Biochemist: The target is the Tetracyclin repressor-like C-terminal domain-containing protein from Catellatospora.

Target sequence: MAPNERAAWHGYLLVIEGVAPVVRQARGRGEATAEFAALHAHLDRHAVAWGLDGLRLLGVATRAHVMHRRGDHETAFTLLQALARRLFAMSSPTAAGRRGDSWR

Starting minibinder: MSEEELEEELGSVKELLENDPPGDPALSLRLVVAWMVEDMPPEAFARKIKRFGMAVLVKVVIEILKEIDTPKAREVIKMLEELLKELEQ

Modelled complex:
């Protein structure tokens, strides 16, 4: 697996196994702080290499974190699902049916 | 990617925005940029955009140099790959 695809897979796992479960069960604000921090660090580290997808992922992850801190866990979870779908597609480009647009 | 494909894609920002989102509306550049403006300190957002722009240019030049494929071009690619590593940190 290429380095960028491996990084996307790791990001996917941080969402599905880290952030999303905590946000799904959240009753108050800010319960997923450590999980979001790990996700943000990972996305920041790899964002430039992913091109425009890196920018998209950073924006959506930040928005999900803001919504979670505001107590809007439903919107936060919906955004995390969008992140997960994109990260999964980036980890397996053939399965996503997209080619050559990671640098756009 | 051919040199013509690269030039065509870089020369049409309007076309890029019209073909965005990549299948998921939450991932559209218009929406994401609007959220980042609201969600980040202005200086942090501007720094991210600078790095993204520089990295895109470096990647494009590297691909063109690979097609030229002379000893000088290969030497420059090595230097640009080091720069890209710095930008990706």
């Amino acid at each position: 697996m290429a380095p960028n695809e491996r990084a996307a897979w790791h990001g996917y796992l941080l969402v599905i196994e880290g952030v999303a479960p905590v946000v799904r069960q959240a009753r108050g604000r800010g319960e997923a702080t450590a999980e979001f921090a790990a996700l943000h660090a990972h996305l920041d580290r790899h964002a430039v290499a992913w091109g425009l997808d890196g920018l998209r992922l950073l924006g959506v992850a930040t928005r999900a974190h803001v919504m979670h801190r505001r107590g809007d866990h439903e919107t936060a979870f919906t955004l995390l699902q969008a992140l997960a779908r994109r990260l999964f597609a980036m980890s397996s480009p053939t399965a996503a049916g997209r080619r050559g647009d990671s640098w756009r | 990617m051919s040199e013509e494909e690269l030039e065509e894609e870089l020369g049409s920002v309007k076309e890029l925005l019209e073909n965005d989102p990549p299948g998921d509306p939450a991932l559209s550049l218009r929406l994401v940029v609007a959220w980042m403006v609201e969600d980040m300190p202005p200086e942090a957002f501007a720094r991210k955009i600078k790095r993204f722009g520089m990295a895109v240019l470096v990647k494009v030049v590297i691909e063109i140099l690979k097609e030229i494929d002379t000893p000088k071009a290969r030497e420059v690619i090595k230097m640009l790959e080091e720069l890209l590593k710095e930008l990706e940190q």

All structures and binding outcomes here are computed predictions, not measurements.

Biochemist: The first variant changes binder F to D at position 52, in helix 3, where the ring packs against target A47, V48, G51, G54, L55 and L58. Would that strengthen the grip?

Structural biologist: No, the predicted grip is far weaker, and no reliable pose emerges. That patch of small and oily side chains probably cannot compensate a buried charge.

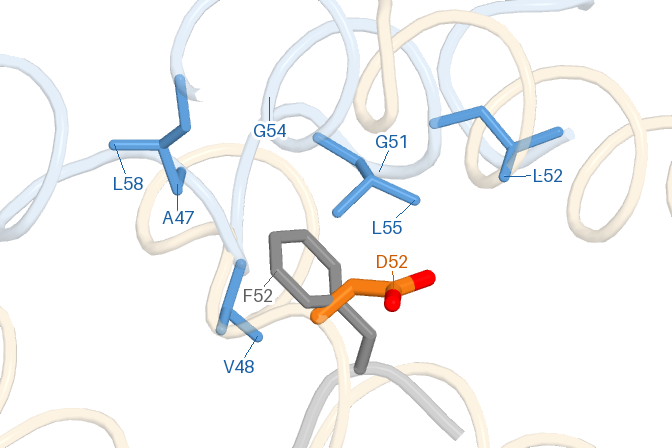
F52D overlaid on the reference pose near target V48, L55 and L58, with the old side chain gray, the new one orange and target residues blue. Here and below, any dashes link polar atoms that lie close in one sampled model; the text counts only contacts that most of the models share.

Biochemist: Binder V32, in helix 2, rests against target R56. Summarise the consequence of V to Y at position 32.

Structural biologist: Greatly reduced predicted binding, with no dependable placement. Tyrosine may be too bulky to fit against the target helix.

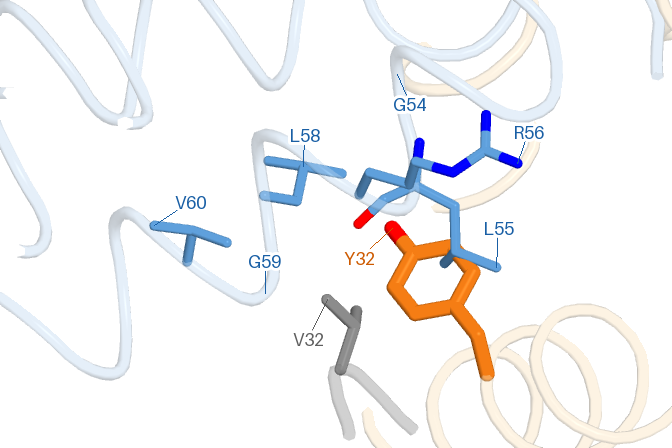
V32Y overlaid on the reference pose near target R56 and G59.

Biochemist: The binder's loop residue L27 contacts target R56 and R86 and makes a backbone hydrogen bond to R56. Is L to F at position 27 tighter or looser?

Structural biologist: Looser, in the prediction, and the pose is uncertain. A rigid ring may fit between the arginines less well than leucine.

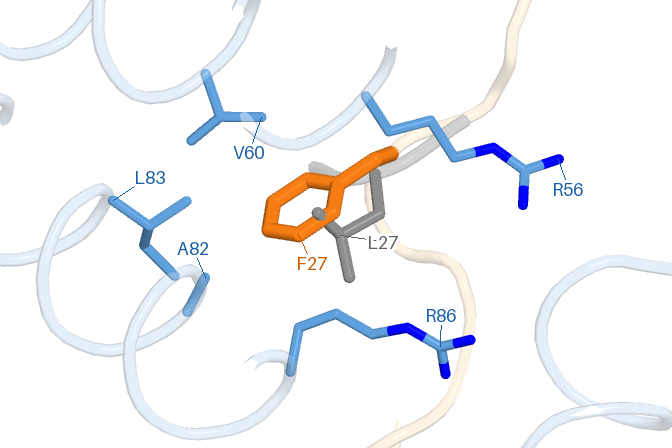
L27F near target R56 and R86.

Biochemist: Next come L to F at position 6, which has no steady target contact, and K to L at position 48, where the lysine forms a salt bridge with target D44. Is binding enhanced?

Structural biologist: No, predicted binding is sharply diminished, leaving no trustworthy pose. Leucine cannot keep the salt bridge, but the larger residue in helix 1 could also contribute.

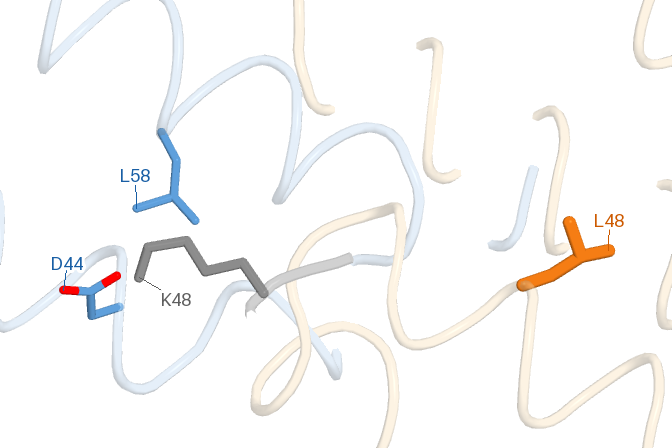
K48L overlaid on the reference pose near target D44 and L58.

Biochemist: Binder L16, in helix 1, touches target L52 and R104, while loop residue P22 grazes target R56. Do L to Y at position 16 and P to D at position 22 strengthen binding?

Structural biologist: No, modelled binding gets much weaker, and the binder has no clear position. Extra bulk or a loosened loop could be responsible; this pair cannot tell us which.

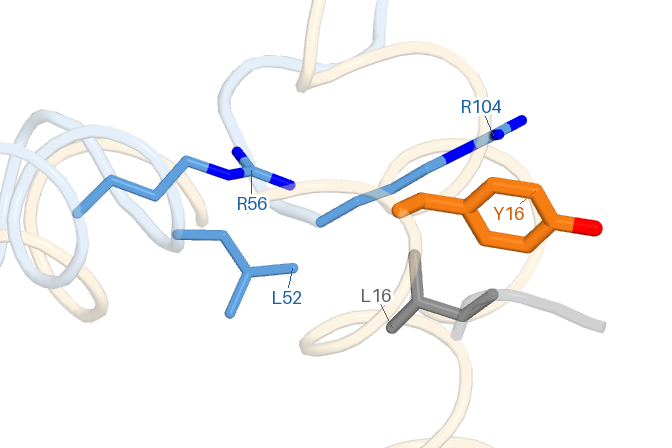
L16Y overlaid on the reference pose near target L52, R56 and R104.

Biochemist: Binder A26, in the loop, brushes target V60, L79 and A82, and binder L87, in helix 5, brushes target V48. Do A to V at position 26 and L to I at position 87 reduce the hold?

Structural biologist: Yes, the predicted hold is reduced. Both keep their faint contacts, and binder V32 and M40 gain packing. However, binder D20 and L27 lose their salt bridge and packing with target R56, and binder L16 leaves target L52. Valine may nudge the loop, though neither replacement is isolated.

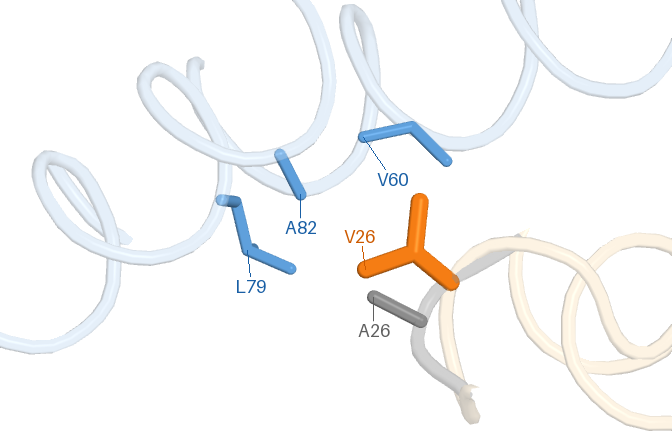
A26V near target V60, L79 and A82.

Biochemist: The binder's E88 lies against target V48 and A49. Would E to D at position 88 strengthen the grip?

Structural biologist: No, predicted binding stays roughly where it was, so the reference stands. The shorter aspartate has no steady contact, while binder E38 gains a salt bridge with target R63 amid other shifts. The packing at 88 seems dispensable.

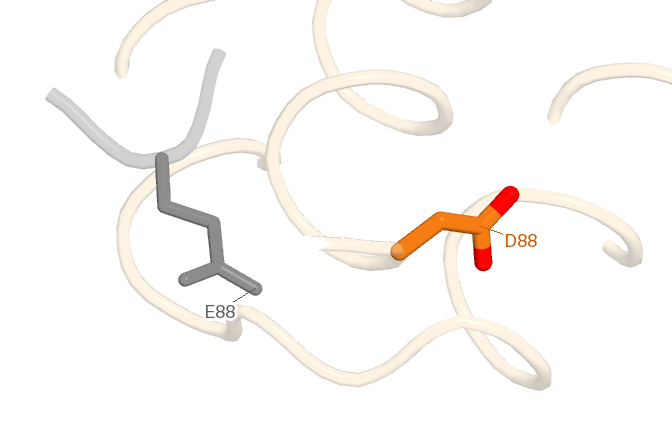
E88D, with no target residue close enough to draw.

Biochemist: Return to binder F52, on the target patch around V48 and L55. Summarise the consequence of F to I at position 52.

Structural biologist: Enhanced predicted binding, so this becomes the reference. Isoleucine keeps target A47, V48, G51 and L55 but gives up G54 and L58. Unlike aspartate, it preserves a hydrophobic surface, which probably suits the patch. The contacts do not explain the gain itself.

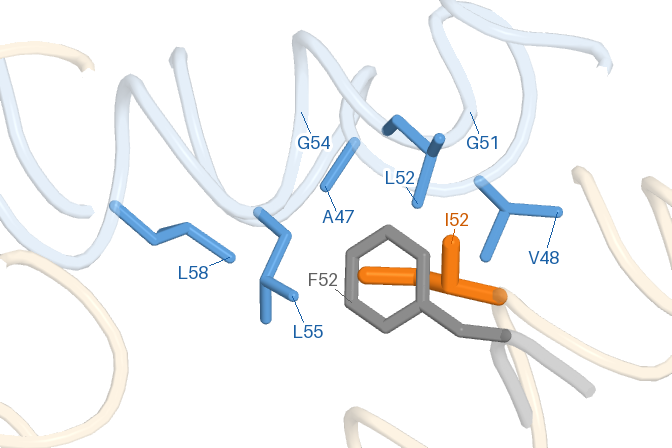
F52I near target A47, V48, G51 and L55.

Biochemist: Binder A26 skims target V60, L79 and A82, and binder W35, in helix 2, packs against target R63 and L79. With A to L at position 26 and W to D at position 35, is the variant tighter or looser?

Structural biologist: Far looser, as modelled, with no convincing pose. Crowding at 26 and the loss of a broad ring at 35 are both plausible causes.

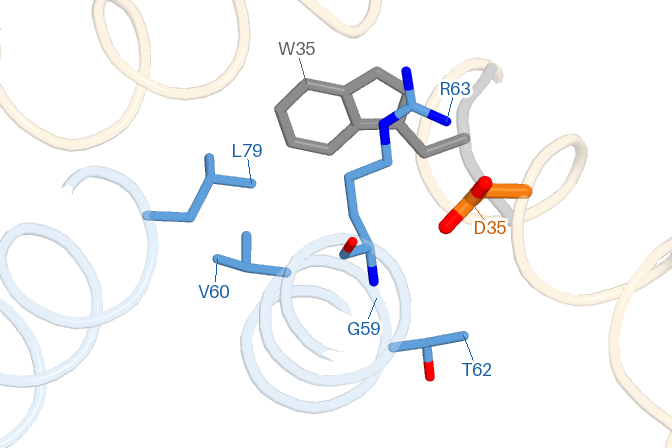
W35D near target R63 and L79.

Biochemist: Now take I to F at position 52, where isoleucine touches target A47, V48, G51 and L55, with V to A at position 58, a helix 4 site without steady target contact. Is binding enhanced?

Structural biologist: Yes, predicted binding is enhanced, and both replacements carry forward into the reference. F52 touches the same residues as isoleucine, and A58 still makes no steady contact. Binder L57 gains packing on target L55, and binder R51 hydrogen-bonds to the backbone of target D44, while binder K59 and E88 lose contacts.

Only position 58 now differs from the start, so alanine accounts for the gain over that design. It may act indirectly, by letting the binder's helices settle differently.

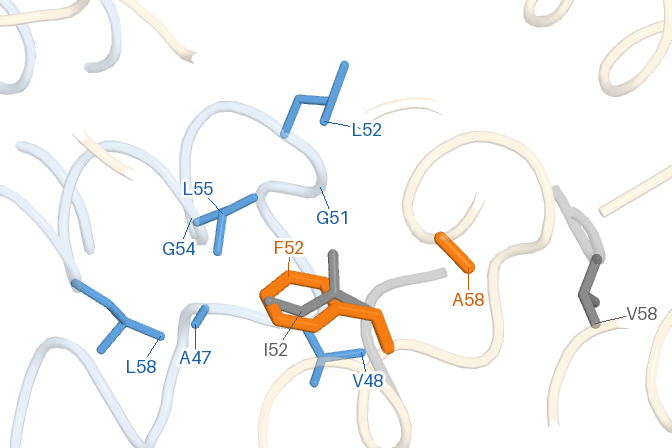
I52F and V58A, with target A47, V48, G51 and L55.

Biochemist: Binder L27 now rests on target R86, and binder W35 on target R63 and L79. Do L to E at position 27 and W to N at position 35 strengthen binding?

Structural biologist: No, computed binding gets far weaker, and no pose is credible. Although glutamate could pair with arginine, both replacements remove nonpolar surface, which may matter more. Their shares cannot be separated.

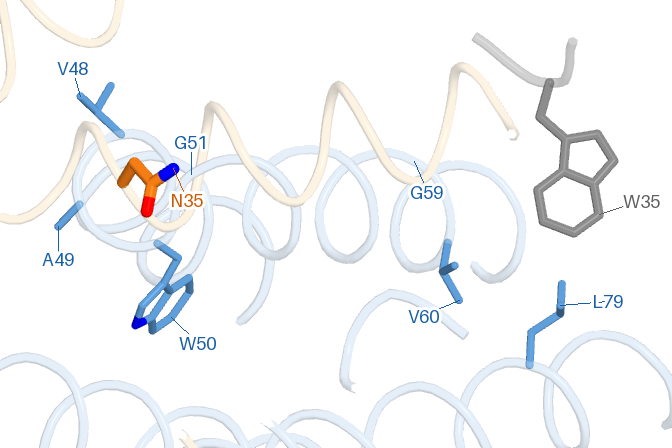
W35N overlaid on the reference pose near target G59, V60 and L79.

Biochemist: Binder R51 bonds to the backbone of target D44, and binder L57 packs against target L52 and L55. Do R to E at position 51 and L to E at position 57 reduce the hold?

Structural biologist: Yes, the expected hold is reduced. E51 loses the hydrogen bond and only grazes target V48, while E57 keeps target L52 but loses L55. Acid near an aspartate and charge against leucines could each be costly.

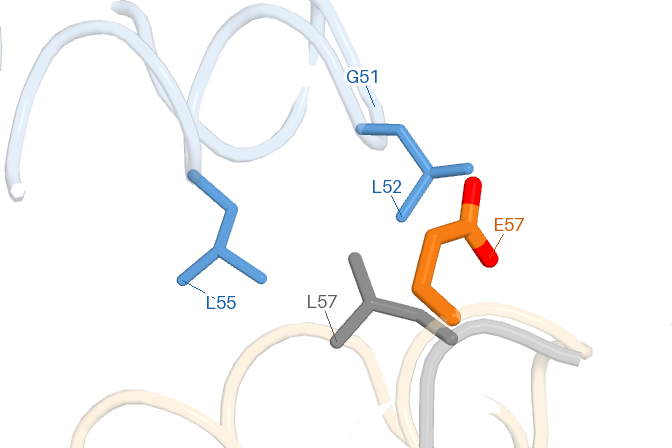
L57E near target G51, L52 and L55.

Biochemist: Would A to L at position 26 alone strengthen the grip, given how lightly alanine meets target V60, L79 and A82?

Structural biologist: No, it greatly weakens the predicted grip. Leucine does pack against target L79 and A82, and other contacts appear, but binder L57 loses target L55. I infer that the larger side chain disturbs how the binder sits. More contacts need not mean a better fit.

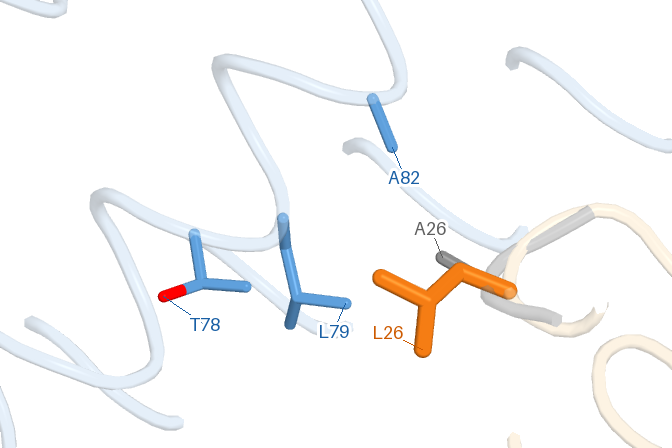
A26L near target T78, L79 and A82.

Biochemist: Consider A to V at position 26, beside those same target residues, with K to R at position 48, the partner of target D44. Summarise the consequence.

Structural biologist: Greatly reduced predicted binding. V26 packs on target L79 and R48 keeps the salt bridge, but the pose shifts. Binder K59 and E88 regain contacts, while binder R51 loses its hydrogen bond and binder L57 loses target L55. Bulk at 26 is again a suspect, though arginine may contribute.

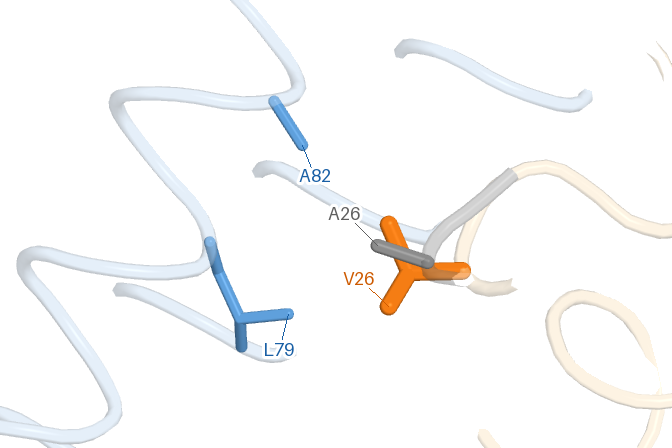
A26V near target L79 and A82.

Biochemist: What about A to Q at position 26, which lightly touches target V60, L79 and A82, plus V to K at position 32, which sits on target R56? Tighter or looser?

Structural biologist: Predicted to be much looser, without a reliable pose. Both side chains grow, and lysine brings positive charge toward an arginine, so either could interfere.

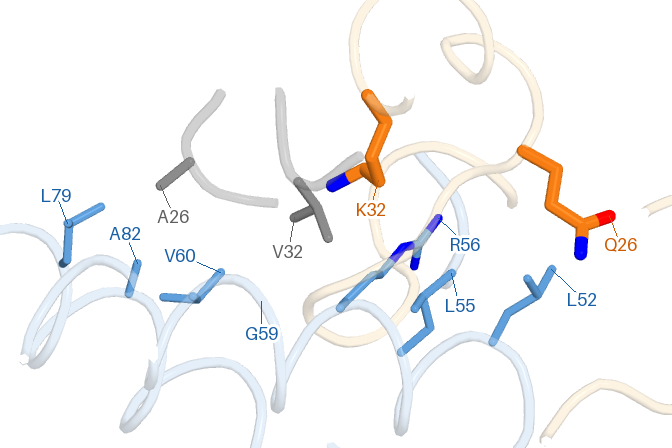
V32K and A26Q overlaid on the reference pose near target R56, V60, L79 and A82.

Biochemist: Is binding enhanced by W to D at position 35 alone, replacing the ring that lies against target R63 and L79?

Structural biologist: No, modelled binding is heavily diminished. Aspartate still touches target R63, but forms no salt bridge and loses target L79. Tryptophan's broad surface apparently offers more than an opposite charge does.

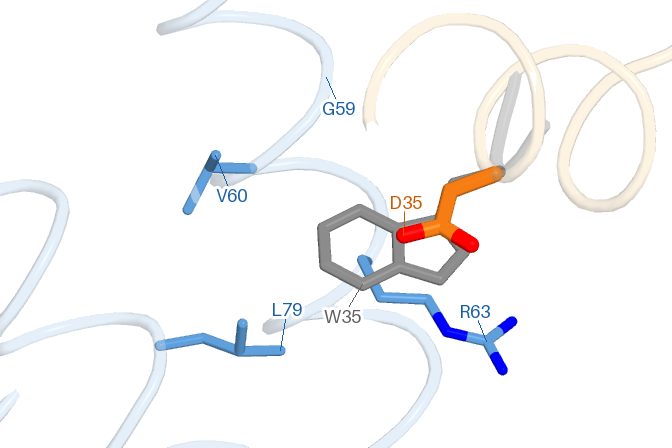
W35D near target R63 and L79.

Biochemist: Binder P22 has no steady target contact in this reference. Does P to K at position 22 strengthen binding?

Structural biologist: No, predicted binding stays about the same, and the reference is retained. Lysine makes no steady contact either, suggesting that this loop position has some freedom.

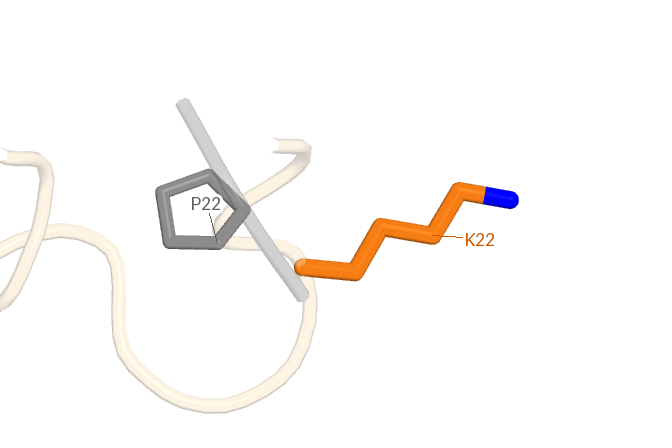
P22K, with no target residue close enough to draw.

Biochemist: Binder N19, in helix 1, also lacks a steady target partner. Does N to Q at position 19 reduce the hold?

Structural biologist: No, the predicted hold is essentially unaffected, so N19 stays. Glutamine finds no partner, and binder L29 trades target R56 for L55. A similar amide outside the contact surface probably changes little.

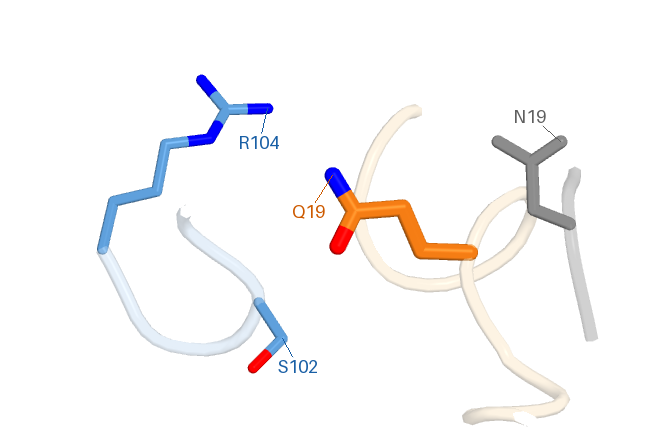
N19Q near target S102 and R104.

Biochemist: Binder L16 now packs against target W103. Would L to Y at position 16 alone strengthen the grip?

Structural biologist: No, the predicted grip weakens greatly. Tyrosine touches target W103 and R56, and binder W35 gains target V60. But binder L29 loses target R56, and binder D24 loses its salt bridge with target R85. The larger ring may displace its neighbours.

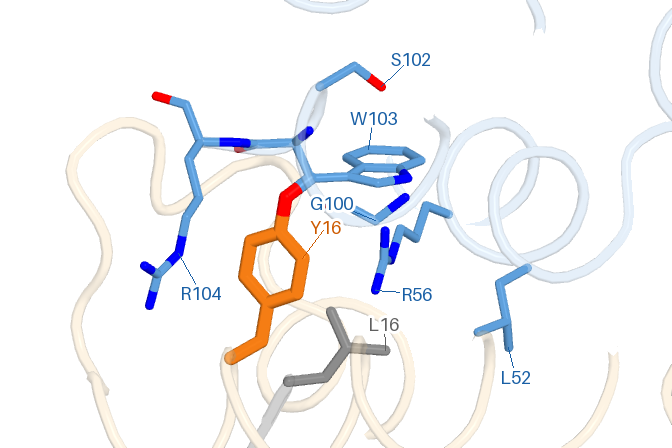
L16Y near target R56 and W103.

Biochemist: Which design is best overall?

Structural biologist: The one differing from the start only by V to A at position 58. It is predicted to bind far better, with a confidently modelled interface.

Final sequence: MSEEELEEELGSVKELLENDPPGDPALSLRLVVAWMVEDMPPEAFARKIKRFGMAVLAKVVIEILKEIDTPKAREVIKMLEELLKELEQ

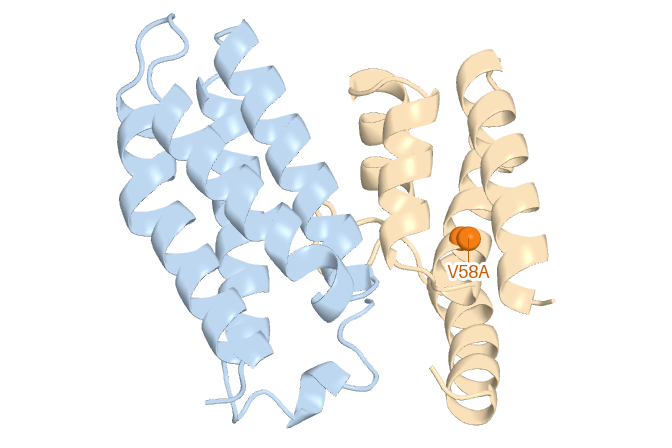
The final complex, with the target pale blue, the binder pale orange and the changed side chain, A58, as orange spheres.

Biochemist: What does this target want from a binder?

Structural biologist: The predictions favor a hydrophobic centre. Binder position 52 takes phenylalanine or isoleucine against target A47, V48, G51 and L55, with binder M36, I49 and L57 also covering target L55. Binder W35 supplies a broad ring against target R63 and L79. Compact nonpolar residues suit binder positions 16, 27 and 32, against target W103, R86 and R56 respectively.

Around these, binder D24 pairs with target R85, binder E38 and D39 with target R63, and binder K48 with target D44, whose backbone also bonds to binder R51. None of these polar residues is tested alone, so their individual worth is uncertain.

The predictions also favor alanine at binder positions 26 and 58, and tolerate the replacements tried at 19, 22 and 88. They argue against aspartate at 35 or 52, larger aromatic residues at 16, 27 or 32, and extra bulk at 26, even when it adds contacts.